# Reshaping a minibinder against a bacterial DUF2459 protein

A tryptophan on one of the target's strands offers a broad aromatic surface to an incoming binder. It belongs to a bacterial DUF2459 domain-containing protein, paired here with a 67-residue minibinder. All complexes are computer models, and all binding outcomes are predicted from them rather than measured.

Target sequence: MVWLLPSGIAGAAFLYAIGLAWTGKQDLPEQRAVLFYLVRERWHTGIVLPRNVAERCFPEARHLPPSAWVDIGWGEADFYQTPGFDLRLALKAIFRHNRSVLRLAAVPADLQRFYGEGWLLPLCLDSLALQRLCLFLFHSVPRDSSGGAFLSSVHAGGWVRFYHARGTYWGLQTCNTWVARALRSAGLPLPWHGLVLAEQLFALAQRYRCPTSQ

Starting binder: MKKPYFPVPQPGSGGEDKIKVSIIDSEKGDFETVEVTKEQYNKLKEAYDNAKDNETLKKELKKIIKE

Co-folded model of the target and the binder:
Amino acid sequence: MVWLLPSGIAGAAFLYAIGLAWTGKQDLPEQRAVLFYLVRERWHTGIVLPRNVAERCFPEARHLPPSAWVDIGWGEADFYQTPGFDLRLALKAIFRHNRSVLRLAAVPADLQRFYGEGWLLPLCLDSLALQRLCLFLFHSVPRDSSGGAFLSSVHAGGWVRFYHARGTYWGLQTCNTWVARALRSAGLPLPWHGLVLAEQLFALAQRYRCPTSQ
Amino acid sequence: MKKPYFPVPQPGSGGEDKIKVSIIDSEKGDFETVEVTKEQYNKLKEAYDNAKDNETLKKELKKIIKE
């Protein structure tokens, strides 16, 4: 057996240095950080905001039924508005330049139970970073002269609403790259080019995990 | 008449013909998340659209999920 790993002292020093680098990479605002979540599914990632925050960032969230959270995502218009997985629509979404939509969904308070064994990552933003995220979300859709977004469809008795969105969807510009760009706008230095898979984004975002208030 | 139970499909959850769906009881503030086939989802949506009362709806939704 060949062991090339350093001693426990060197290993502990390395882990300590990583911890210091992580604590030094963000100026985490103390008691004013807003907790939200990155959610991952098999093919998709989304941003889960407290209801009051979502309504401030994206006023159309007020049309959703009462809920503790709002799930916000971006996707290809036909594929995203069709429940489940459709291989034909998936191939179209990858190999053509397609129209996009922004999805808003009301989500109950118990996120772990709601998403099932889905992957939730807690993230925190101070007020300036949150404002940048909100601007990104607000401007993810075209708006009329009154500032209103253009409704595409309503599903599940109003629990899910789709709005026509800016940008074209294709193989290098997906729901996962949109989430990465949103988080980058807030000051989290995530790469976003080539983020095809939800697990790539989720793994890269782990370094920004916020301790939960529990 | 308000219908407190809603089948809400979760995006990107599909695989092997299954869709993750949340059935929300807005009156009790409760819900259940289950995996269903596309055919079951269509039946859930139809049951929701056609339901005349909440007890009938609840029974129909549970029946569809078991099948």
């Amino acid at each position: 057996m060949v062991w090339l790993l350093p001693s426990g002292i060197a290993g502990a020093a390395f882990l300590y240095a990583i911890g210091l680098a992580w604590t030094g990479k963000q100026d985490l605002p103390e008691q004013r950080a807003v907790l939200f979540y990155l959610v991952r599914e098999r093919w998709h990632t989304g941003i889960v905001l407290p209801r009051n925050v979502a309504e401030r960032c994206f006023p159309e969230a007020r049309h959703l039924p009462p809920s503790a959270w709002v799930d916000i995502g971006w996707g290809e218009a036909d594929f995203y508005q069709t429940p489940g997985f459709d291989l034909r629509l998936a191939l179209k979404a990858i190999f053509r330049h397609n129209r996009s939509v922004l999805r808003l969904a009301a989500v109950p308070a118990d996120l772990q139970r709601f998403y099932g064994e889905g992957w939730l990552l807690p993230l925190c933003l101070d007020s300036l970073a949150l404002q940048r995220l909100c601007l990104f979300l607000f401007h993810s859709v075209p708006r009329d002269s009154s500032g209103g977004a253009f409704l595409s469809s309503v599903h599940a008795g109003g629990w899910v609403r789709f709005y026509h969105a800016r940008g074209t969807y294709w193989g290098l510009q997906t729901c996962n790259t949109w989430v990465a760009r949103a988080l980058r706008s807030a000051g989290l230095p995530l790469p976003w080019h080539g983020l095809v898979l939800a697990e790539q984004l989720f793994a890269l975002a782990q370094r920004y995990r916020c301790p939960t208030s529990q | 008449m308000k219908k407190p139970y809603f089948p809400v499909p979760q995006p990107g959850s599909g695989g092997e013909d299954k869709i993750k769906v949340s059935i929300i009881d807005s009156e009790k503030g409760d819900f259940e998340t289950v995996e269903v086939t596309k055919e079951q989802y269509n039946k859930l949506k139809e049951a929701y659209d056609n339901a005349k009362d909440n007890e009938t709806l609840k029974k129909e939704l549970k029946k569809i999920i078991k099948e």

That tryptophan, Trp159, shares the site with the target's loops around Trp43 and Pro83 and a helix bearing Arg113 and Phe114. Each mutant is made from the template, meaning the best design so far, which is initially the starting binder.

## 1. Pro11→Ala

The binder's loop residue Pro11 rests against target His44, Tyr80 and Arg103. What happens when alanine replaces it?

Result: Predicted binding is essentially unchanged, and the template stays. Ala11 touches the same residues, suggesting that the proline ring is dispensable.

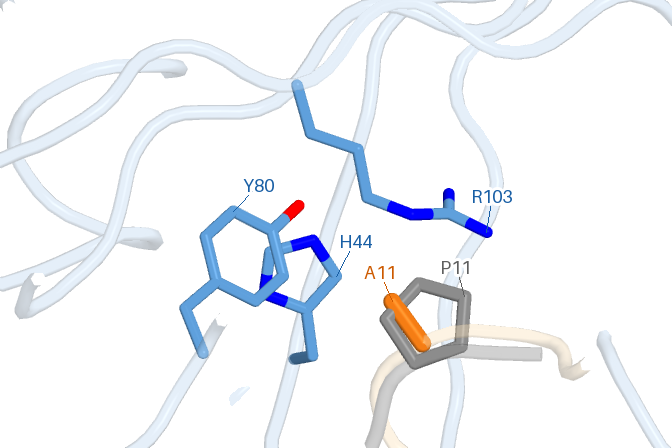
Pro11→Ala, with the old side chain gray, the new one orange and target His44, Tyr80 and Arg103 blue. Throughout, dashed lines are the polar contacts of just the one model drawn; some don't hold up in repeat predictions, and the text doesn't count them.

## 2. Ile24→Met

Ile24, on the binder's second strand, lies against target Trp159. How does the longer, more flexible methionine compare?

Result: The two are about level by the score, so isoleucine remains. Met24 keeps Trp159 and reaches target Pro108, but either hydrophobic side chain appears adequate.

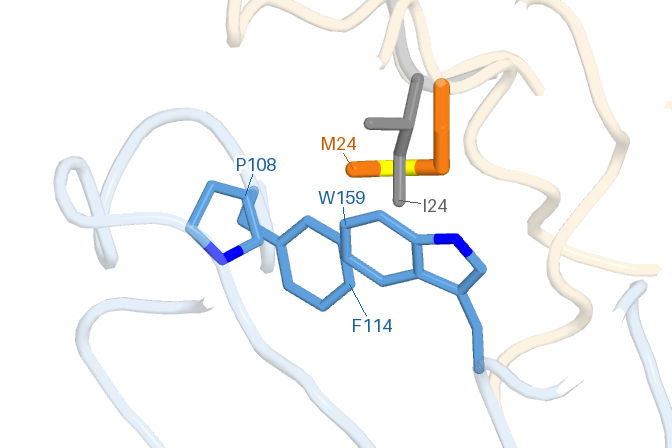
Ile24→Met beside target Pro108, Phe114 and Trp159.

## 3. Phe31→Lys

On the binder's third strand, Phe31 contacts target Pro108, Asp110, Arg113 and Phe114, and its backbone hydrogen-bonds to Arg113. What does lysine do here?

Result: Predicted binding is far weaker, and the change is dropped. The mutant cannot be placed reliably on the target. Plausibly, a narrow, charged chain cannot reproduce the ring's packing and is unwelcome beside Arg113.

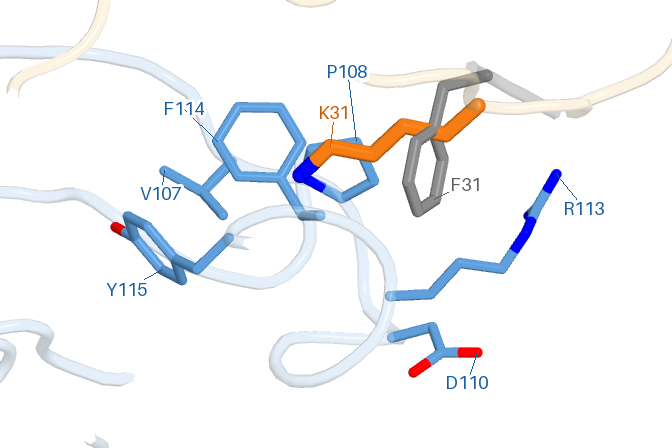
Phe31→Lys laid onto the template's pose, near target Pro108, Asp110, Arg113 and Phe114.

## 4. Gly14→Phe

Gly14, in a binder loop, hydrogen-bonds through its backbone to target Trp43. What follows from adding an aromatic side chain?

Result: The mutant is predicted to bind worse, so glycine stays. Its position on the target is uncertain. The loop may need glycine's small size or its unusual backbone freedom.

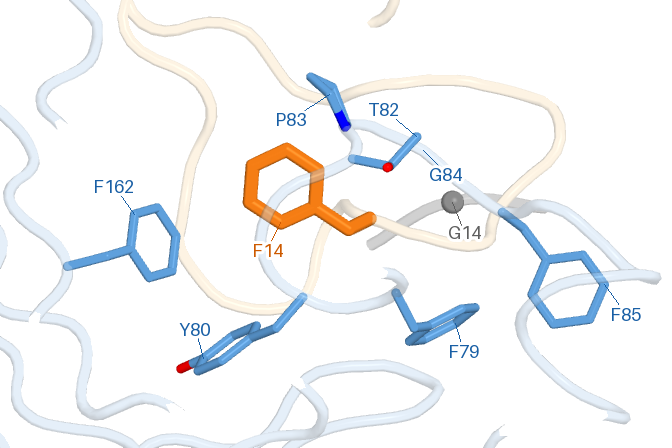
Gly14→Phe superimposed on the template's pose, with target residues including Tyr80, Pro83 and Phe85.

## 5. Ile19→Phe

Ile19, on the binder's second strand, touches target Gly84. How does phenylalanine fare in its place?

Result: Predicted binding is improved, and this mutant becomes the template. Phe19 covers target Pro83 as well as Gly84, probably because a flat ring suits this stretch of loop. Elsewhere, binder Lys38 gains a salt bridge to target Asp86, and binder Gln10 settles against target Phe114.

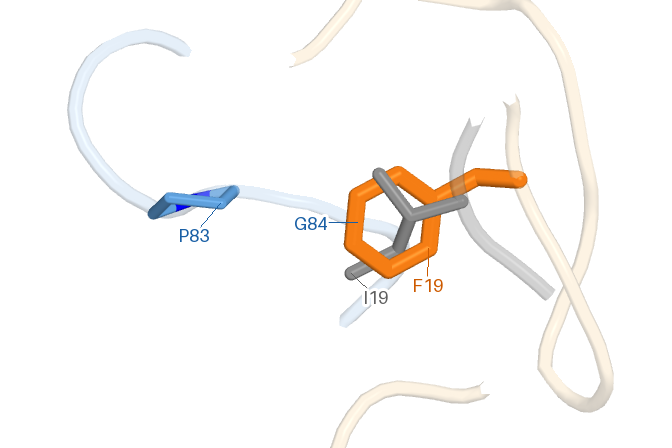
Ile19→Phe next to target Pro83 and Gly84.

## 6. Gly15→Leu

The binder's loop residue Gly15 only grazes target Arg42 and Phe85. What is the effect of leucine?

Result: The modelled interaction gets weaker, and the template keeps glycine. Leu15 does contact target Trp43 and Phe85, so the contacts alone do not explain the decline. Strain in the loop is one possibility.

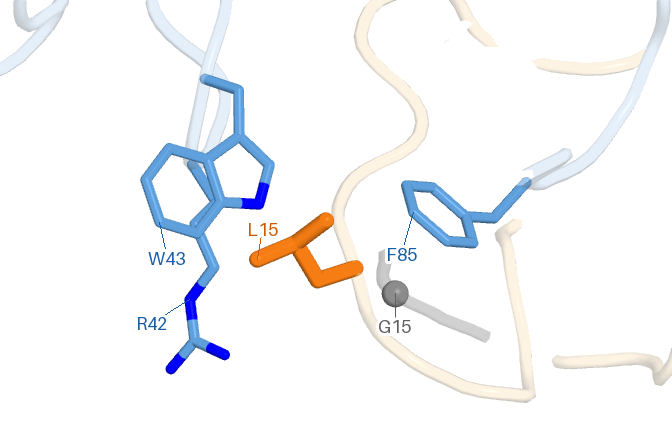
Gly15→Leu with target Arg42, Trp43 and Phe85.

## 7. Glu16→Leu

Next along the binder loop, Glu16 brushes target Phe85. Does swapping its charge for a hydrophobic group matter?

Result: Predicted binding holds about steady, and glutamate stays. Leu16 sits more fully against Phe85, but that contact seems to add little.

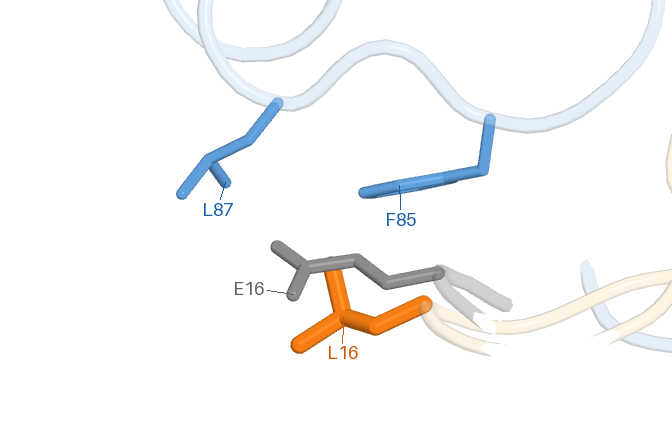
Glu16→Leu near target Phe85 and Leu87.

## 8. Phe31→Trp

Binder Phe31 sits among target Pro108, Asp110, Arg113 and Phe114. How does a larger aromatic ring compare?

Result: Tryptophan is inferior by the score and is not kept. It retains those neighbours and the backbone bond to Arg113, so no lost contact accounts for this. With lysine also unfavorable, the patch may be best matched to phenylalanine's size and shape.

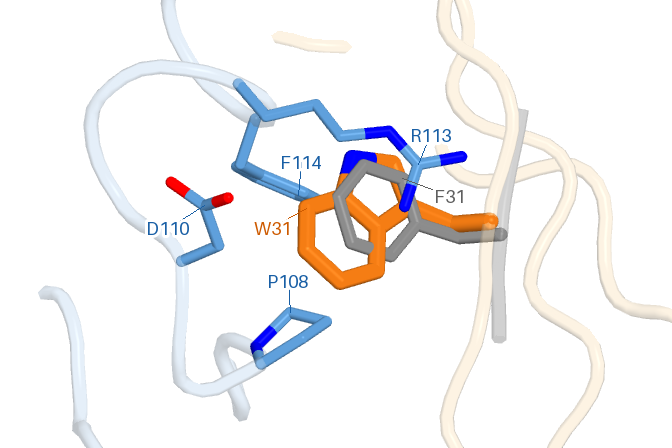
Phe31→Trp among target Pro108, Asp110, Arg113 and Phe114.

## 9. Pro7→Leu, Gln10→Glu and Ser13→Thr

Pro7, on the binder's first strand, has marginal contact with target Ala156. In the following loop, Gln10 lies against target Phe114 and hydrogen-bonds to its backbone, while Ser13 touches target Glu41. What happens when all three change?

Result: Predicted binding is greatly reduced, and none is adopted. No dependable arrangement of the complex emerges. Glu10 would lose glutamine's side-chain hydrogen-bond donor and might repel target Glu41, but the blame cannot be assigned to one change.

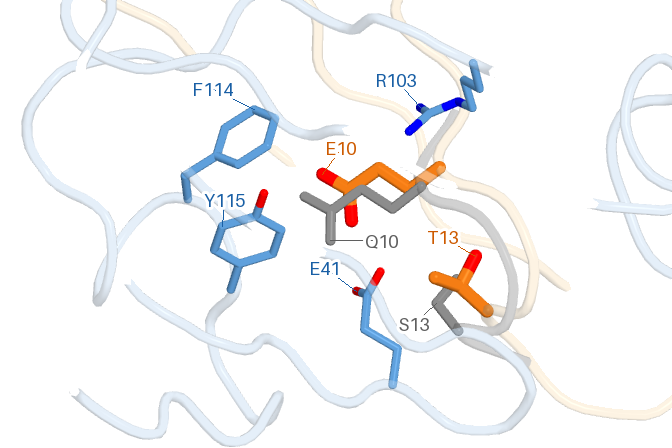
Gln10→Glu and Ser13→Thr with target Glu41, Arg103, Phe114 and Tyr115.

## 10. Tyr41→Trp

Tyr41, on the binder's first helix, leans on target Pro83. What does tryptophan make of that contact?

Result: The modelled interaction is about as strong as before, so tyrosine remains. Trp41 also meets Pro83, and either ring seems to serve, although binder Lys38 loses its salt bridge and binder Gln10 its packing against target Phe114.

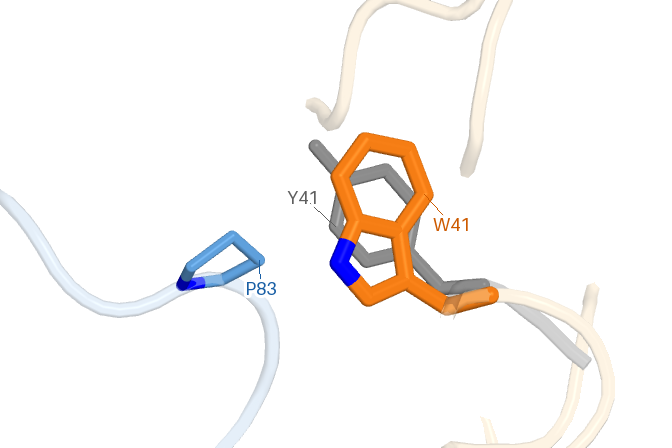
Tyr41→Trp beside target Pro83.

## 11. Pro9→Trp

Pro9, on the binder's first strand, touches target Pro83 and makes a backbone hydrogen bond to target Arg103. How does a much larger residue fare?

Result: This mutant is predicted to bind better and takes over as the template. Trp9 keeps the bond and contacts target Gln81, Thr82, Pro83, His155 and Phe162. Its broad indole probably fills space between the target's loop and strands that proline cannot reach.

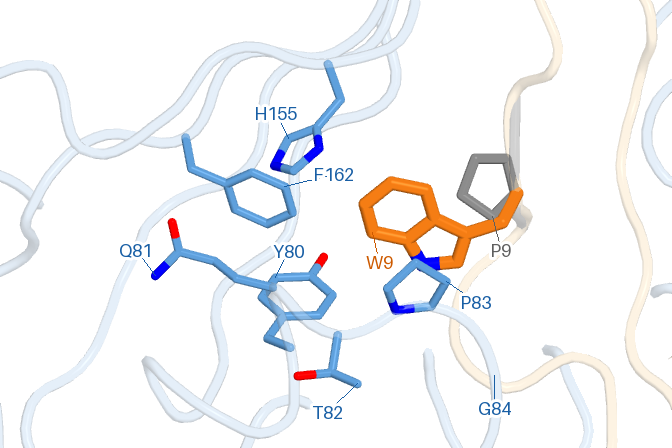
Pro9→Trp amid target residues including Gln81, Thr82, Pro83, His155 and Phe162.

## 12. Ser22→Lys

Ser22, on the binder's second strand, contacts target Phe114. What does a long, positively charged side chain do?

Result: There is little difference by the score, and the template is unaltered. Lys22 touches Phe114 and hydrogen-bonds to its backbone. Binder Gln10 switches its bond to target Glu41, while binder Lys20 and Thr33 lose bonds to the target backbone, so gains and losses may cancel.

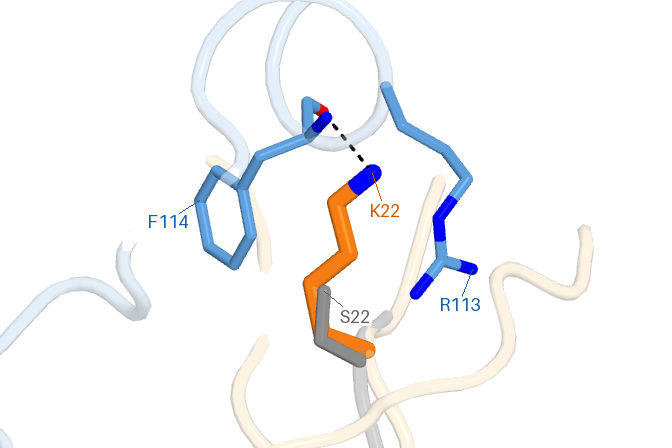
Ser22→Lys near target Arg113 and Phe114.

## 13. Gln10→Val

In the present template, Gln10 hydrogen-bonds to the backbone of target Phe114 and rests against target Tyr115. What happens with valine?

Result: Predicted binding is weaker, so glutamine stays. Val10 touches target Glu41 instead, and both it and binder Thr33 lack the earlier bonds to Phe114. The position likely benefits from a longer side chain that can donate a hydrogen bond.

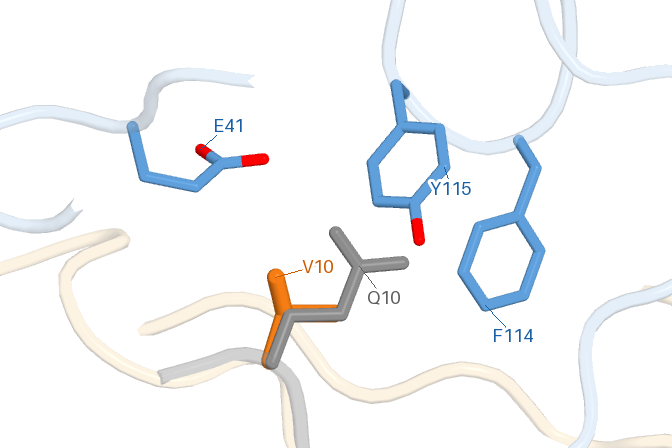
Gln10→Val with target Glu41, Phe114 and Tyr115.

## 14. Phe6→His

Phe6, on the binder's first strand, lies against target Ala156, Gly157 and Trp159. How does a smaller, polar ring compare?

Result: The modelled interaction gets stronger, and His6 joins the template. It still contacts Ala156 and Trp159 and adds a hydrogen bond to the Ala156 backbone. Binder Tyr48 also meets this target loop, bonding to the Gly157 backbone. Both sets of new contacts may contribute.

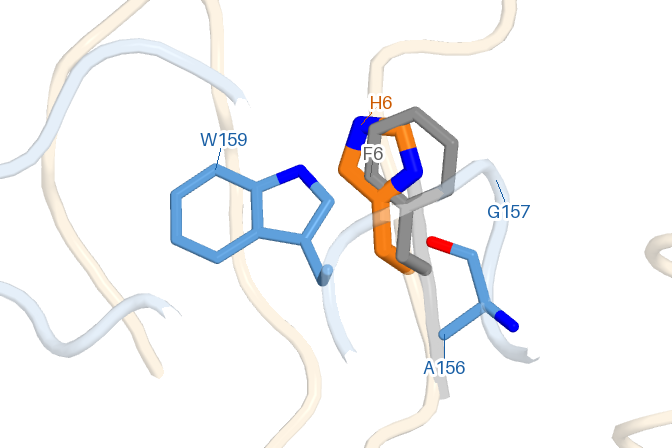
Phe6→His beside target Ala156, Gly157 and Trp159.

## 15. Thr33→Val

Thr33, on the binder's third strand, now only skims target Phe114. Does replacing its hydroxyl with a methyl group matter?

Result: Predicted binding is about the same, and threonine is retained. Val33 makes fuller contact with Phe114, but neither that nor the hydroxyl appears decisive.

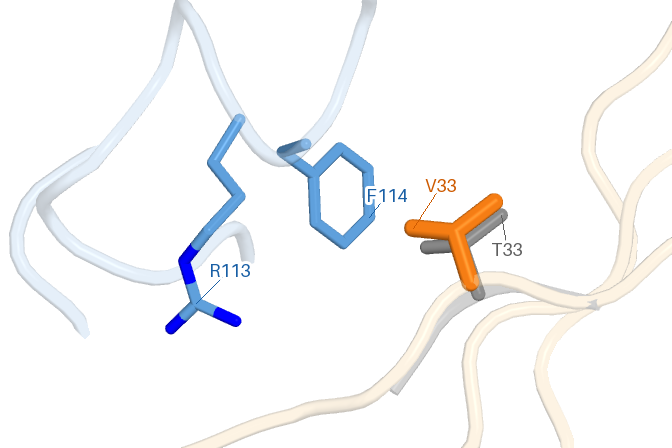
Thr33→Val near target Arg113 and Phe114.

## 16. Glu16→Asp

The binder's Glu16 now rests on target Phe85. What follows from shortening it while keeping the charge?

Result: The mutant roughly ties with the template by the score and is set aside. Asp16 leaves Phe85 and just brushes target Arg42, suggesting that the lost contact is worth little.

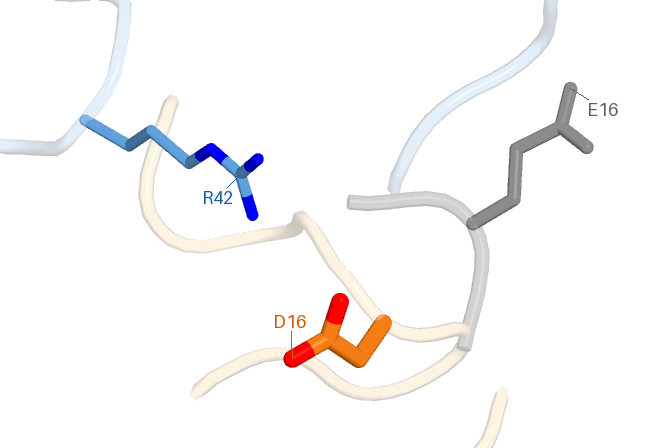
Glu16→Asp near target Arg42, with the old binder laid onto the new pose.

## 17. Glu16→Val

With binder Glu16 still against target Phe85, how does a short, branched hydrophobic residue fare?

Result: Predicted binding is practically unchanged, and glutamate stays. Val16 keeps the Phe85 contact, and binder Lys38 gains a bond to that residue's backbone. Since leucine, aspartate and valine all perform like glutamate, this position looks permissive.

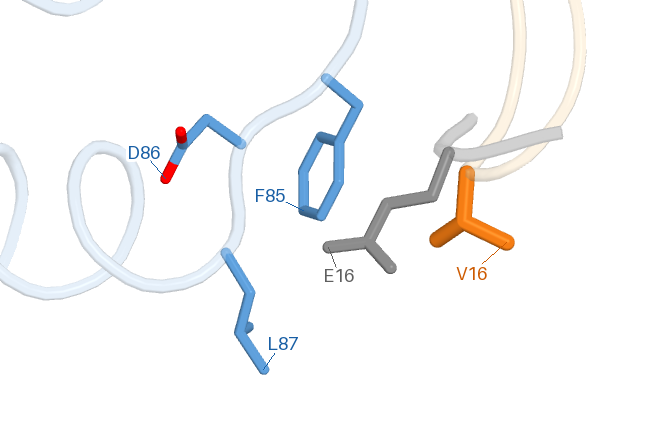
Glu16→Val with target Phe85, Asp86 and Leu87.

## 18. Pro4→Arg, Ser22→Lys and Lys45→Ile

The binder's Pro4, in a loop, and Lys45, on the first helix, have no consistent contact with the target, while Ser22 touches target Phe114. What do these changes do together?

Result: The combination is superior by the score, and all three enter the template. Lys22 again bonds to the Phe114 backbone, while Arg4 and Ile45 form no lasting target contacts. Binder Gln10 gains a bond to target Glu41, Tyr48 replaces His6 in bonding to target Ala156, and Trp9 loses its backbone bond to target Arg103. Lys22 alone makes little difference in an earlier template, and these contacts do not reveal which change is responsible.

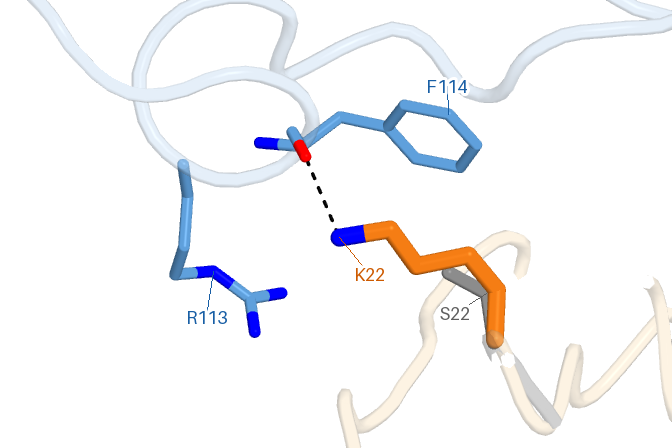
Ser22→Lys in the combined mutant, beside target Arg113 and Phe114.

## The final design

Mutant 18 is the best overall, carrying Pro4→Arg, Phe6→His, Pro9→Trp, Ile19→Phe, Ser22→Lys and Lys45→Ile. It is predicted to bind far better than the starting binder, and its interface is modelled with confidence.

Final binder: MKKRYHPVWQPGSGGEDKFKVKIIDSEKGDFETVEVTKEQYNKLIEAYDNAKDNETLKKELKKIIKE

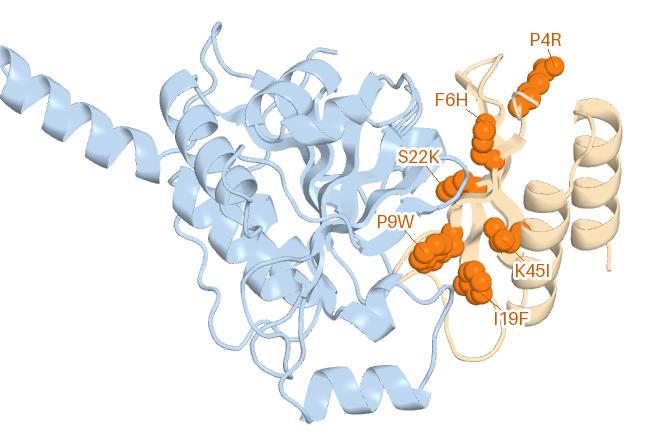
The whole final complex, with the target pale blue, the binder pale orange and side chains that differ from the start as orange spheres.

## What this target wants from a binder

The predictions favor rings matched to their surroundings: binder Phe31 against target Pro108, Arg113 and Phe114, Phe19 over target Pro83 and Gly84, and Trp9 between target Pro83, His155 and Phe162. Beside target Trp159, they favor histidine at binder position 6 and accept isoleucine or methionine at 24.

Among polar residues, they favor glutamine at binder position 10, probably as a hydrogen-bond donor. The final model also pairs binder Lys20 with target Glu41 and binder Asp30 with target Arg113, while binder Gly12 and Tyr48 bond to the target backbone, although these positions are not tested directly.

Binder positions 11, 16, 33 and 41 tolerate the alternatives tried. The predictions argue against bulky replacements for Gly14 or Gly15, valine at 10, and lysine or tryptophan at 31. Added contact alone does not guarantee stronger predicted binding.